An aspartate at the very start of a helix marks the binding site on the target, a CRM domain-containing protein from Archaea. The binder is a nanobody (VHH), with residues numbered sequentially along each chain rather than by an antibody scheme. All structures and binding outcomes described here are computational predictions, not measurements.

Target sequence: MMKAPLHIIKYAKNRDLLVSLRIGKEGVTDSLIKELDAQLRSKNIIKLKANKQILASSEQRNTVFLDLANSTNSSLIFQRGNVAVYWRPK

Starting nanobody: QVQLVESGGGLVQAGGSLRLSCAASGIDSSIGALGWYRQAPGKERELVAGILRKTGMTYYADSVKGRFTISRDNAKNTVYLQMNSLKPEDTAVYYCAAGPGLFALEVYWGQGTQVTVSS

Here is the predicted structure of the unmutated complex.
Amino acid sequence: MMKAPLHIIKYAKNRDLLVSLRIGKEGVTDSLIKELDAQLRSKNIIKLKANKQILASSEQRNTVFLDLANSTNSSLIFQRGNVAVYWRPK
Amino acid sequence: QVQLVESGGGLVQAGGSLRLSCAASGIDSSIGALGWYRQAPGKERELVAGILRKTGMTYYADSVKGRFTISRDNAKNTVYLQMNSLKPEDTAVYYCAAGPGLFALEVYWGQGTQVTVSS
């Protein structure tokens, strides 16, 4: 997995990076995975937020956010609570 | 009508294995995932494992990782849970469940199958 450059890591933590994808009441779906992949093809860096109560424990959040990175061949470069930021170069 | 029918439960000694099956019928496009919950006496139902119908992405609870494997046969609309290295704390009623996605599997339920692991 390619390491993200420092400016990308700084941007991942920036409050100006807007959430562009959410895990909603339908949970983690095949459509969610396809949309994350499509957004990563377009923008390289994507902020995702799980709605409260969908992923109830920190264990579930950590597992799911890493599984989404693996499923989209991307890197999970920031995670806090229900928020995850993904990076895929090129 | 979506119907989920579990089979394969039983009594097994610790360290042993069981394979659960869930035959699903009436599945339409609104159902994107199937999975397994379990409920031990006096405890809440908990999600054990789930699988997405198209991509095949899986989820496992930490308590079962490396021991349980969920798999599917899409041609038969059947989901399996291979349970290896069973422990007494795995004793529970196991329920097949279906819904639009992982962590949204609580739309349709089977009747449950008992798994009892003795020391």
């Amino acid at each position: 997995m390619m390491k993200a450059p420092l400016h990308i890591i700084k941007y991942a933590k920036n409050r100006d990076l807007l959430v562009s994808l959410r895990i909603g009441k339908e949970g983690v779906t095949d459509s969610l995975i396809k949309e994350l992949d499509a957004q990563l093809r377009s923008k390289n860096i994507i902020k995702l937020k799980a709605n409260k109560q969908i992923l109830a424990s920190s264990e579930q959040r950590n597992t799911v956010f890493l599984d989404l990175a693996n499923s989209t061949n991307s890197s999970l470069i920031f995670q806090r609570g229900n928020v995850a930021v993904y990076w895929r170069p090129k | 009508q979506v119907q989920l029918v579990e089979s394969g439960g039983g009594l097994v000694q610790a360290g042993g294995s069981l394979r659960l099956s869930c035959a699903a019928s009436g599945i339409d496009s609104s159902i994107g995932a199937l999975g397994w919950y379990r409920q031990a006496p006096g405890k809440e139902r908990e999600l054990v494992a789930g699988i997405l119908r198209k991509t095949g992405m899986t989820y496992y609870a930490d308590s079962v990782k490396g021991r349980f494997t969920i798999s599917r046969d899409n041609a038969k609309n059947t989901v399996y849970l291979q349970m290896n290295s069973l422990k007494p704390e795995d004793t529970a009623v196991y329920y097949c469940a279906a819904g639009p996605g992982l962590f949204a599997l609580e739309v349709y339920w089977g009747q449950g199958t008992q798994v009892t692991v003795s020391s």

In the starting model, the binder's CDR2 loop surrounds that aspartate, Asp30, with Leu52, Lys54 and Thr55. Binder Met57 lies against target Val28, Ile33, Asp67 and Leu68, and binder Tyr59 against Thr63 and Val64. Framework residue Asp62 meets target Glu59. In CDR3, Gly101 and Leu102 form main-chain hydrogen bonds with target Glu26 and Val28, while Phe103 contacts target Leu55, Gln60 and Val64. Each trial mutates the current lead, the best nanobody so far.

## Trial 1: positions 101 and 104

Mutating glycine 101 to glutamate and alanine 104 to serine is strongly disfavored by the calculation. Both original residues meet target Glu26, the glycine through its backbone and the alanine by packing, whereas the variant cannot be placed reliably. A new acid beside Glu26 could be repelled, but the effects of the two mutations cannot be separated.

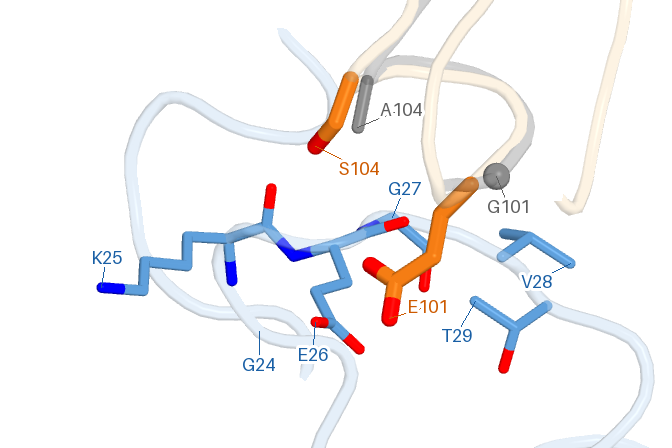
Glycine 101 to glutamate and alanine 104 to serine, overlaid on the earlier pose near target Glu26, with old side chains gray, new ones orange and target residues blue. Throughout, dashed lines are the polar contacts of just the one model drawn; only those that persist from model to model count as bonds in the text.

## Trial 2: position 52

Leucine 52 to valine scores far below the current lead. The leucine rests against target Thr29 and Asp30, and with valine no dependable binding geometry emerges. Valine is shorter and branches next to the backbone, so it may fail to fill the same space.

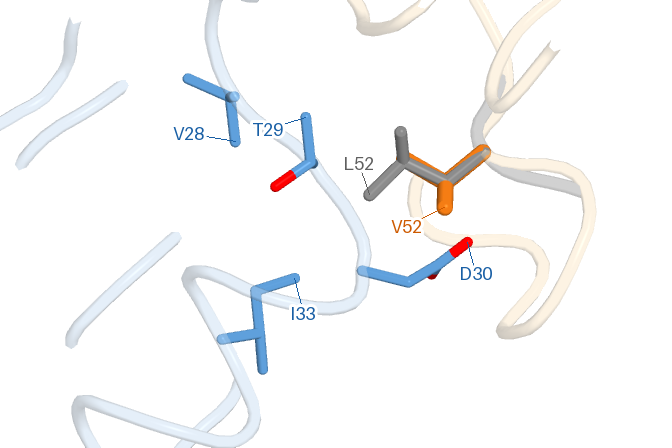
Leucine 52 to valine, overlaid on the earlier pose beside target Thr29 and Asp30.

## Trial 3: positions 53 and 57

Together, arginine 53 to histidine and methionine 57 to phenylalanine are predicted to improve binding. Position 53 only grazes target Asp30 before and after. Phe57 keeps the methionine's contacts with target Val28, Ile33, Asp67 and Leu68 and extends to Ser71. Binder Leu52 also reaches Val28, although binder Lys54 now lies near the like-charged target Lys34. A rigid ring plausibly covers this largely hydrophobic patch better, but the histidine may contribute too. Both mutations are carried forward.

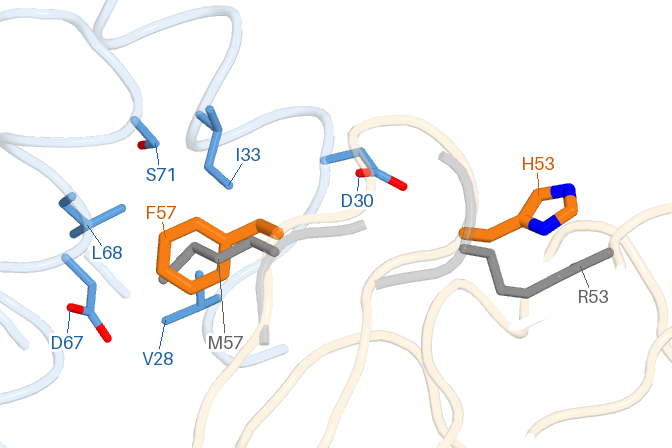
Methionine 57 to phenylalanine and arginine 53 to histidine, with target Val28, Asp30, Ile33, Asp67, Leu68 and Ser71.

## Trial 4: position 102

With leucine 102 to valine, the modelled interaction gets much weaker. The main-chain hydrogen bond to target Val28 survives, while the distant binder Asp62 loses its backbone hydrogen bond and packing with target Glu59. The binder may shift as a whole, but the local contacts do not explain the loss.

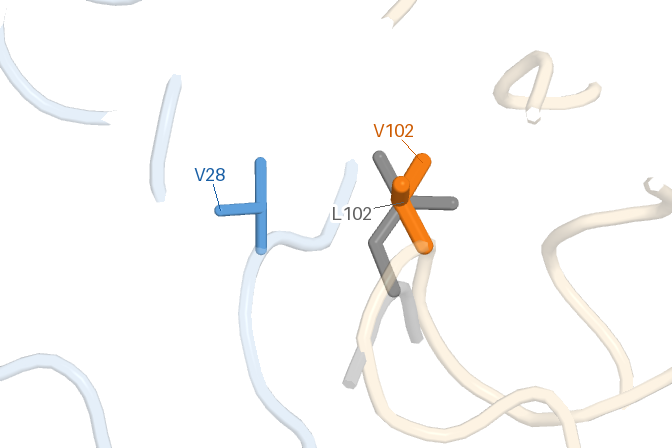
Leucine 102 to valine beside target Val28.

## Trial 5: positions 52 and 101

The combination of leucine 52 to phenylalanine and glycine 101 to alanine is predicted to impair binding severely. In the current lead, Leu52 lies along target Val28, Thr29 and Asp30, and Gly101 bonds to the Glu26 backbone. The variant's placement is uncertain. Either added bulk could crowd this target loop.

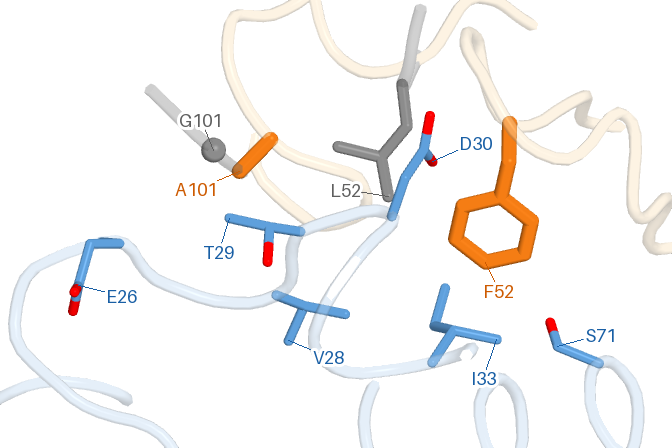
Leucine 52 to phenylalanine and glycine 101 to alanine, with target Glu26, Val28, Thr29 and Asp30.

## Trial 6: position 57

Phenylalanine 57 to leucine scores below the current lead. Leucine still touches target Ile33 and Asp67 but gives up Val28, Leu68 and Ser71. Binder Leu52 also loses target Val28, and binder Tyr59 loses Val64. Hydrophobicity alone seems insufficient here, as the side chain must also span the patch.

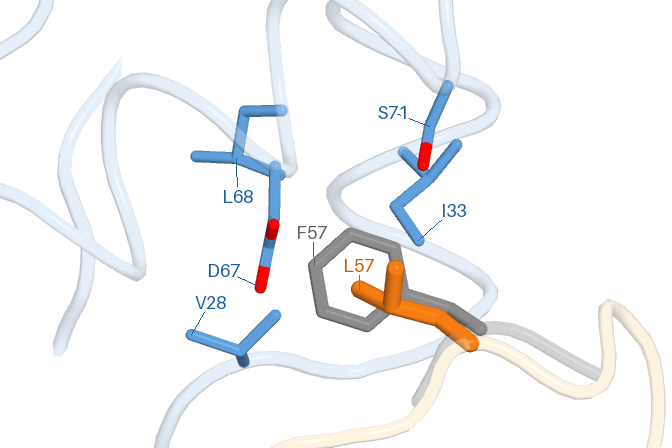
Phenylalanine 57 to leucine among target Val28, Ile33, Asp67, Leu68 and Ser71.

## Trial 7: positions 32 and 59

The calculation heavily disfavors glycine 32 to leucine combined with tyrosine 59 to asparagine. Gly32, in CDR1, is only marginally in contact with target Asp30, while Tyr59 covers target Thr63 and Val64. The variant yields no trustworthy complex, which could reflect crowding by the leucine, loss of the ring, or both.

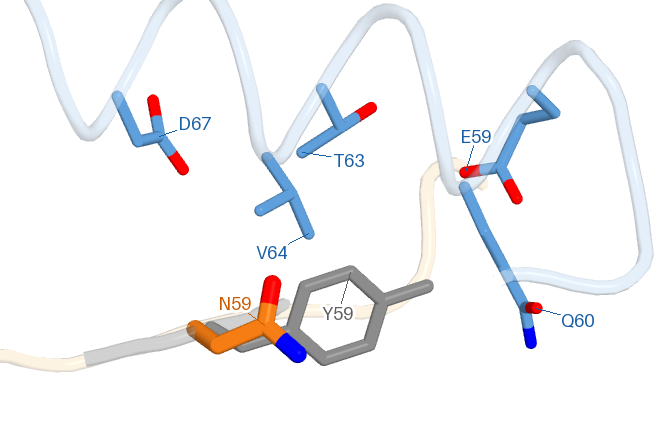
Tyrosine 59 to asparagine, overlaid on the earlier pose near target Thr63, Val64 and Asp67.

## Trial 8: position 52

Changing leucine 52 to tryptophan makes the modelled interaction far weaker. The leucine's fit against target Val28, Thr29 and Asp30 gives way to an uncertain docking. Since the smaller valine also fares poorly, this position appears to need a particular size and shape.

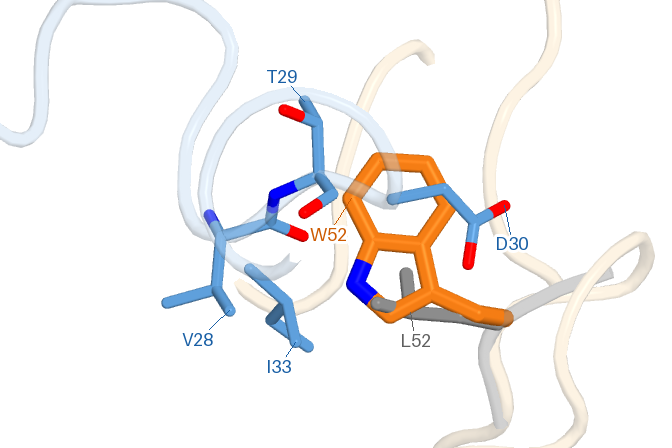
Leucine 52 to tryptophan, overlaid on the earlier pose beside target Val28, Thr29 and Asp30.

## Trial 9: positions 32 and 52

Glycine 32 to alanine with leucine 52 to proline scores far below the current lead. Both original residues border target Asp30, and the model cannot position the variant with confidence. Proline lacks leucine's reach and may distort the CDR2 backbone, though the alanine's share is unknown.

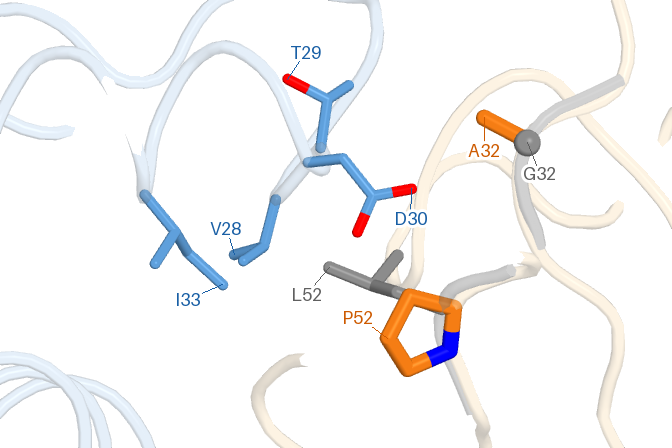
Leucine 52 to proline and glycine 32 to alanine, overlaid on the earlier pose near target Val28, Thr29 and Asp30.

## Trial 10: position 104

Alanine 104 to asparagine is predicted to impair binding. Asparagine keeps the contact with target Glu26 and adds a hydrogen bond to the backbone of target Lys25. Binder Thr55 and Phe103 also gain contacts, with target Lys34 and Val28 respectively. These gains do not account for the outcome. The larger side chain may carry a cost in strain or displaced water.

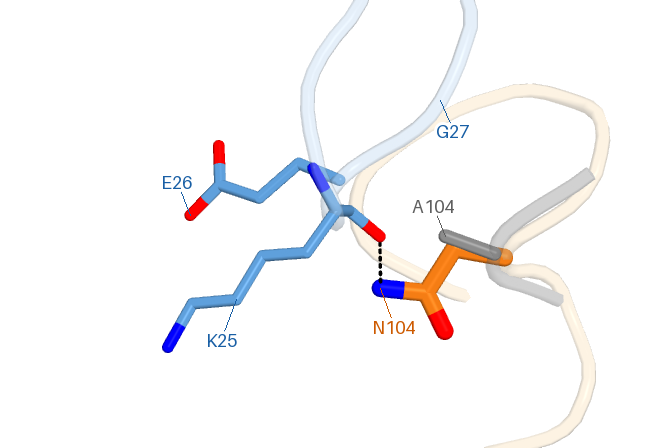
Alanine 104 to asparagine beside target Lys25, Glu26 and Gly27.

## Trial 11: positions 58 and 59

The modelled interaction weakens sharply with threonine 58 to valine and tyrosine 59 to alanine. Position 58 merely brushes target Asp67 in both designs. Ala59 makes no stable contact where the tyrosine covered target Thr63 and Val64, and binder Asp62 loses its backbone hydrogen bond to target Glu59. The missing ring is the likelier cause, although this trial does not isolate it.

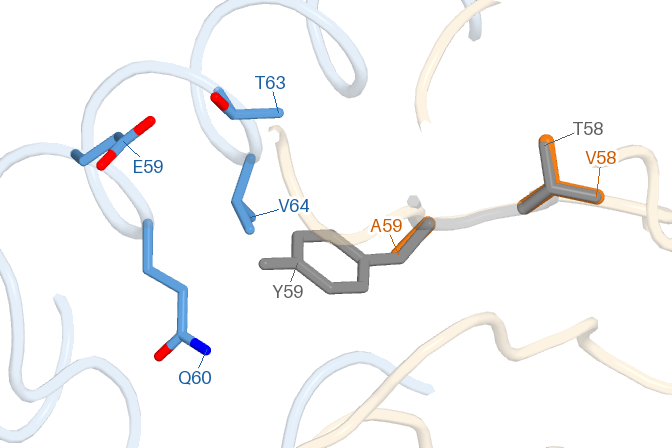
Tyrosine 59 to alanine and threonine 58 to valine, with target Glu59, Gln60, Thr63 and Val64.

## Trial 12: position 57

Phenylalanine 57 to alanine is strongly disfavored by the calculation. The ring's broad contact shrinks to glancing approaches to target Ile33 and Ser71, and the backbone hydrogen bond from binder Asp62 to target Glu59 disappears. The penalty exceeds leucine's, consistent with more of the hydrophobic patch being left uncovered.

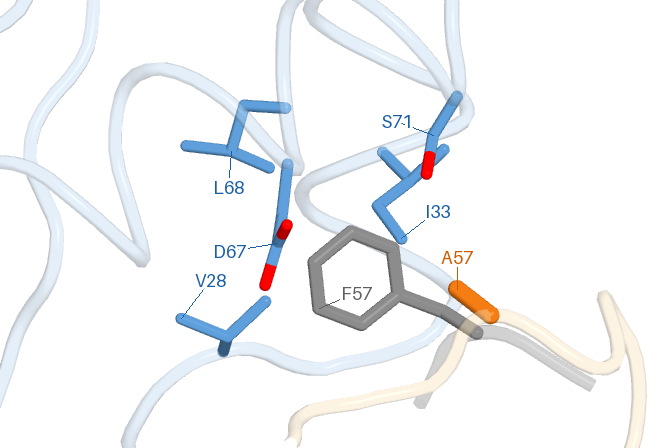
Phenylalanine 57 to alanine among target Val28, Ile33, Asp67, Leu68 and Ser71.

## Trial 13: position 57

Phenylalanine 57 to tryptophan scores below the current lead. The indole retains target Val28, Ile33, Asp67 and Leu68 and hydrogen bonds to Ser71. Binder Phe103 gains target Val28, and binder Lys54 is no longer close to target Lys34. The contacts offer no clear reason for the decline, but tryptophan may exceed the size that fits comfortably.

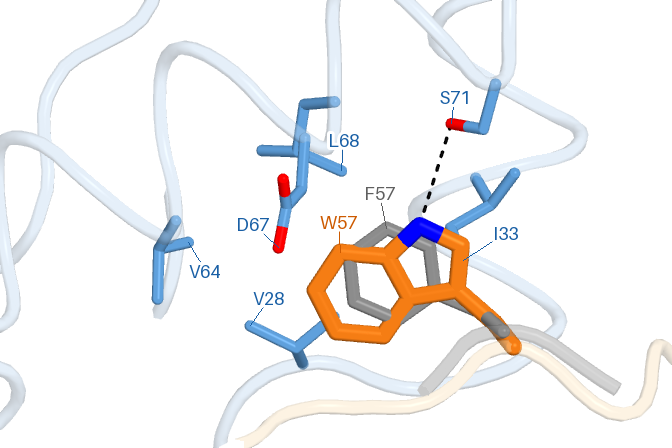
Phenylalanine 57 to tryptophan among target Val28, Ile33, Val64, Asp67, Leu68 and Ser71.

## Trial 14: position 100

Proline 100 to lysine is favored by the calculation. Proline simply lies against target Glu26, whereas lysine keeps that contact and adds a salt bridge. Binder Leu105 now packs against target Lys25 and forms a main-chain hydrogen bond with it. Binder Thr55 reaches target Lys34, and binder Lys54 is relieved of that like-charged neighbor. Charge pairing probably helps, and removing the rigid proline may let CDR3 settle along the target loop. Lys100 joins His53 and Phe57 in the current lead.

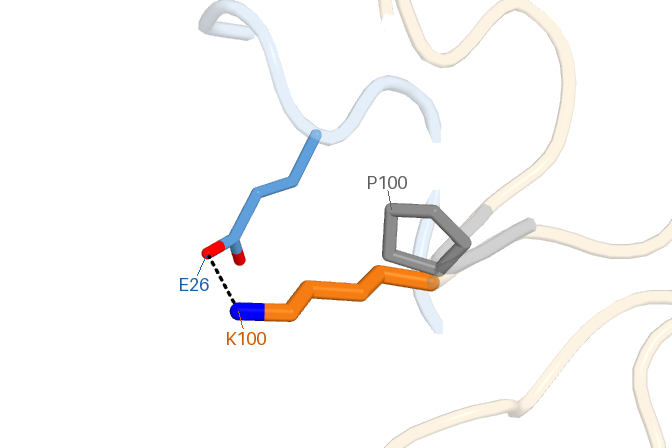
Proline 100 to lysine beside target Glu26.

## Trial 15: position 59

A large loss of binding is predicted for tyrosine 59 to glutamine. Glutamine keeps target Val64 and hydrogen bonds to Asp67 but loses Thr63. Binder Leu105 also parts from target Lys25 and Ile54. A flexible polar side chain seems a poor substitute for a flat ring against this helix, in keeping with the asparagine and alanine variants.

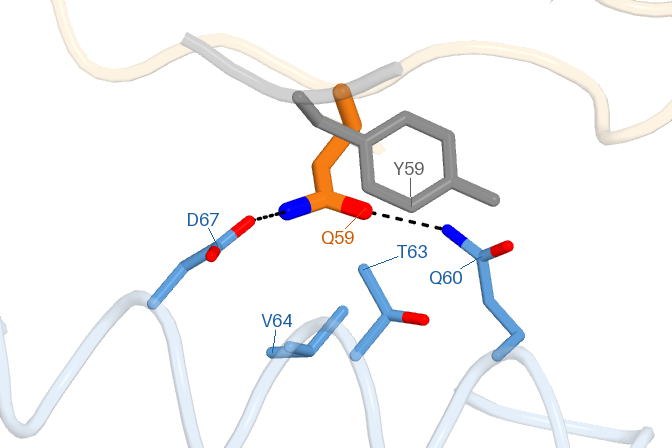
Tyrosine 59 to glutamine, with target Gln60, Thr63, Val64 and Asp67.

## Trial 16: positions 54 and 100

Lysine 54 to glycine together with lysine 100 to tyrosine scores far below the current lead. Gly54 preserves the backbone hydrogen bond to target Asp30 but not the packing. Tyr100 touches target Glu26 without a salt bridge, and binder Leu105 loses target Lys25 and Ile54. Each mutation removes a positive charge near a target acid, so either could be responsible.

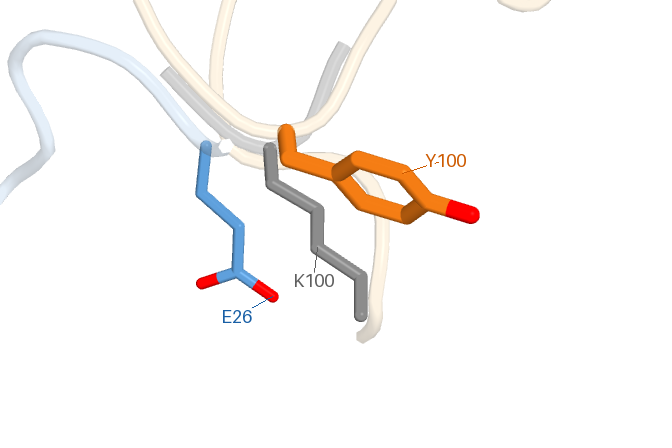
Lysine 100 to tyrosine beside target Glu26.

## Trial 17: position 101

Glycine 101 to phenylalanine is predicted to impair binding greatly. The glycine pairs with the backbone of target Glu26, and its replacement leaves no credible bound arrangement. Read alongside the paired glutamate and alanine mutations, this suggests that the close main-chain approach leaves little room for a side chain, or needs glycine's flexibility.

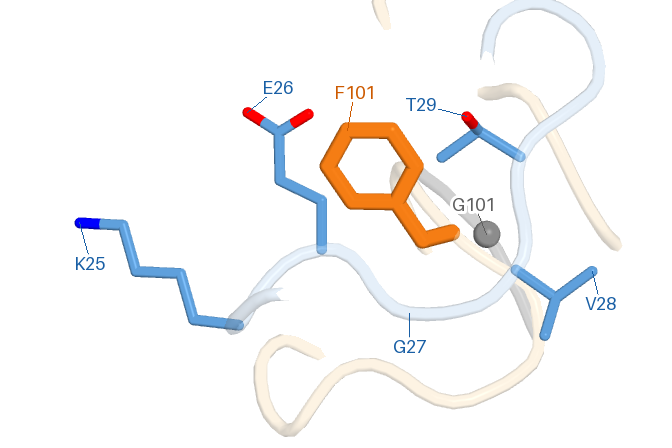
Glycine 101 to phenylalanine, overlaid on the earlier pose along target Lys25 to Thr29.

## Trial 18: position 104

The modelled interaction gets weaker with alanine 104 to valine. Valine still contacts target Glu26, and binder Lys65 gains a salt bridge to target Asp67, but neighboring Leu105 loses its hold on target Lys25 and Ile54. As with asparagine, extra bulk here may disturb the fit of CDR3.

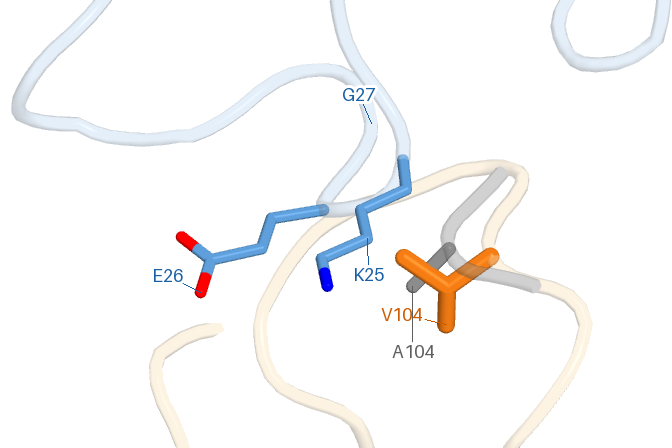
Alanine 104 to valine beside target Lys25, Glu26 and Gly27.

## Trial 19: positions 102 and 105

Leucine 102 to phenylalanine plus leucine 105 to tyrosine is heavily disfavored by the calculation. Both positions keep their main-chain hydrogen bonds, to target Val28 and Lys25 respectively, and Phe102 adds packing against Val28. Tyr105, however, loses the leucine's packing against target Lys25, Gln53 and Ile54. That loss may explain the result, but the phenylalanine could also contribute.

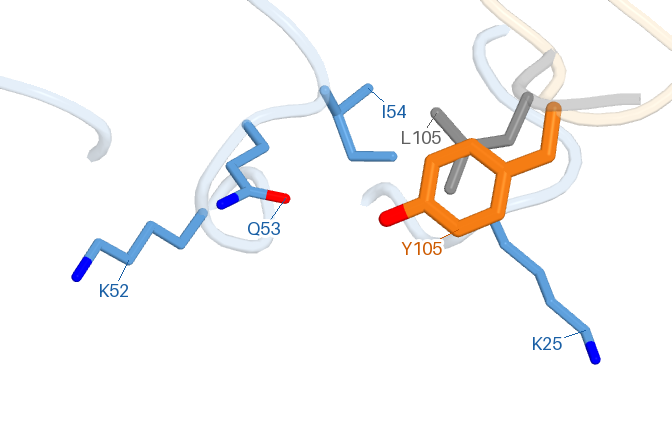
Leucine 105 to tyrosine, with target Lys25, Lys52, Gln53 and Ile54.

## Final design and target preferences

The best design is the lead from trial 14, carrying arginine 53 to histidine, methionine 57 to phenylalanine and proline 100 to lysine. It scores far above the starting nanobody, and its interface is predicted with confidence.

Final nanobody: QVQLVESGGGLVQAGGSLRLSCAASGIDSSIGALGWYRQAPGKERELVAGILHKTGFTYYADSVKGRFTISRDNAKNTVYLQMNSLKPEDTAVYYCAAGKGLFALEVYWGQGTQVTVSS

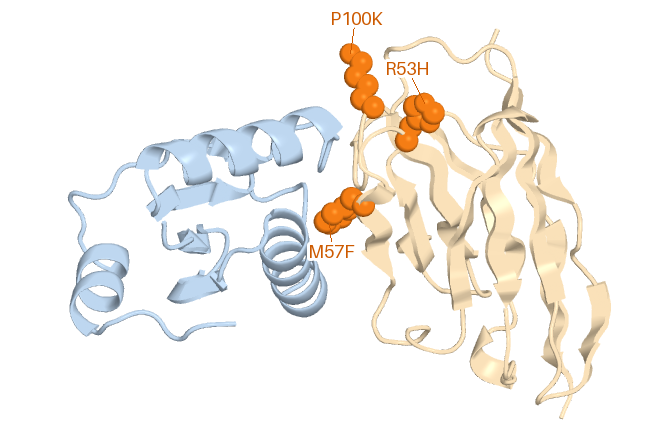
The final complex, with the target pale blue, the binder pale orange and the side chains that differ from the start as orange spheres.

On the target's helices, the predictions favor aromatic rings of moderate size. Phenylalanine at binder position 57 spans target Val28, Ile33, Asp67, Leu68 and Ser71, while tyrosine at 59 covers Thr63 and Val64. Around target Asp30, they favor leucine at 52, with the hydrogen bonds from binder Lys54 and Thr55 retained.

Along the target loop from Lys25 to Val28, they favor main-chain pairing through binder Gly101, Leu102 and Leu105, a small alanine at 104, and a lysine at 100 to meet Glu26. Binder Phe103 contacts target Leu55, Gln60 and Val64, but its importance is untested.

The calculations argue against resizing Leu52, adding bulk at 101 or 104, shortening Leu102, and replacing the rings at 57 and 59 with smaller or polar groups. Added hydrogen bonds from Trp57, Gln59 or Asn104 all come with weaker predicted binding, so this site appears to reward a close fit more than extra polar contacts.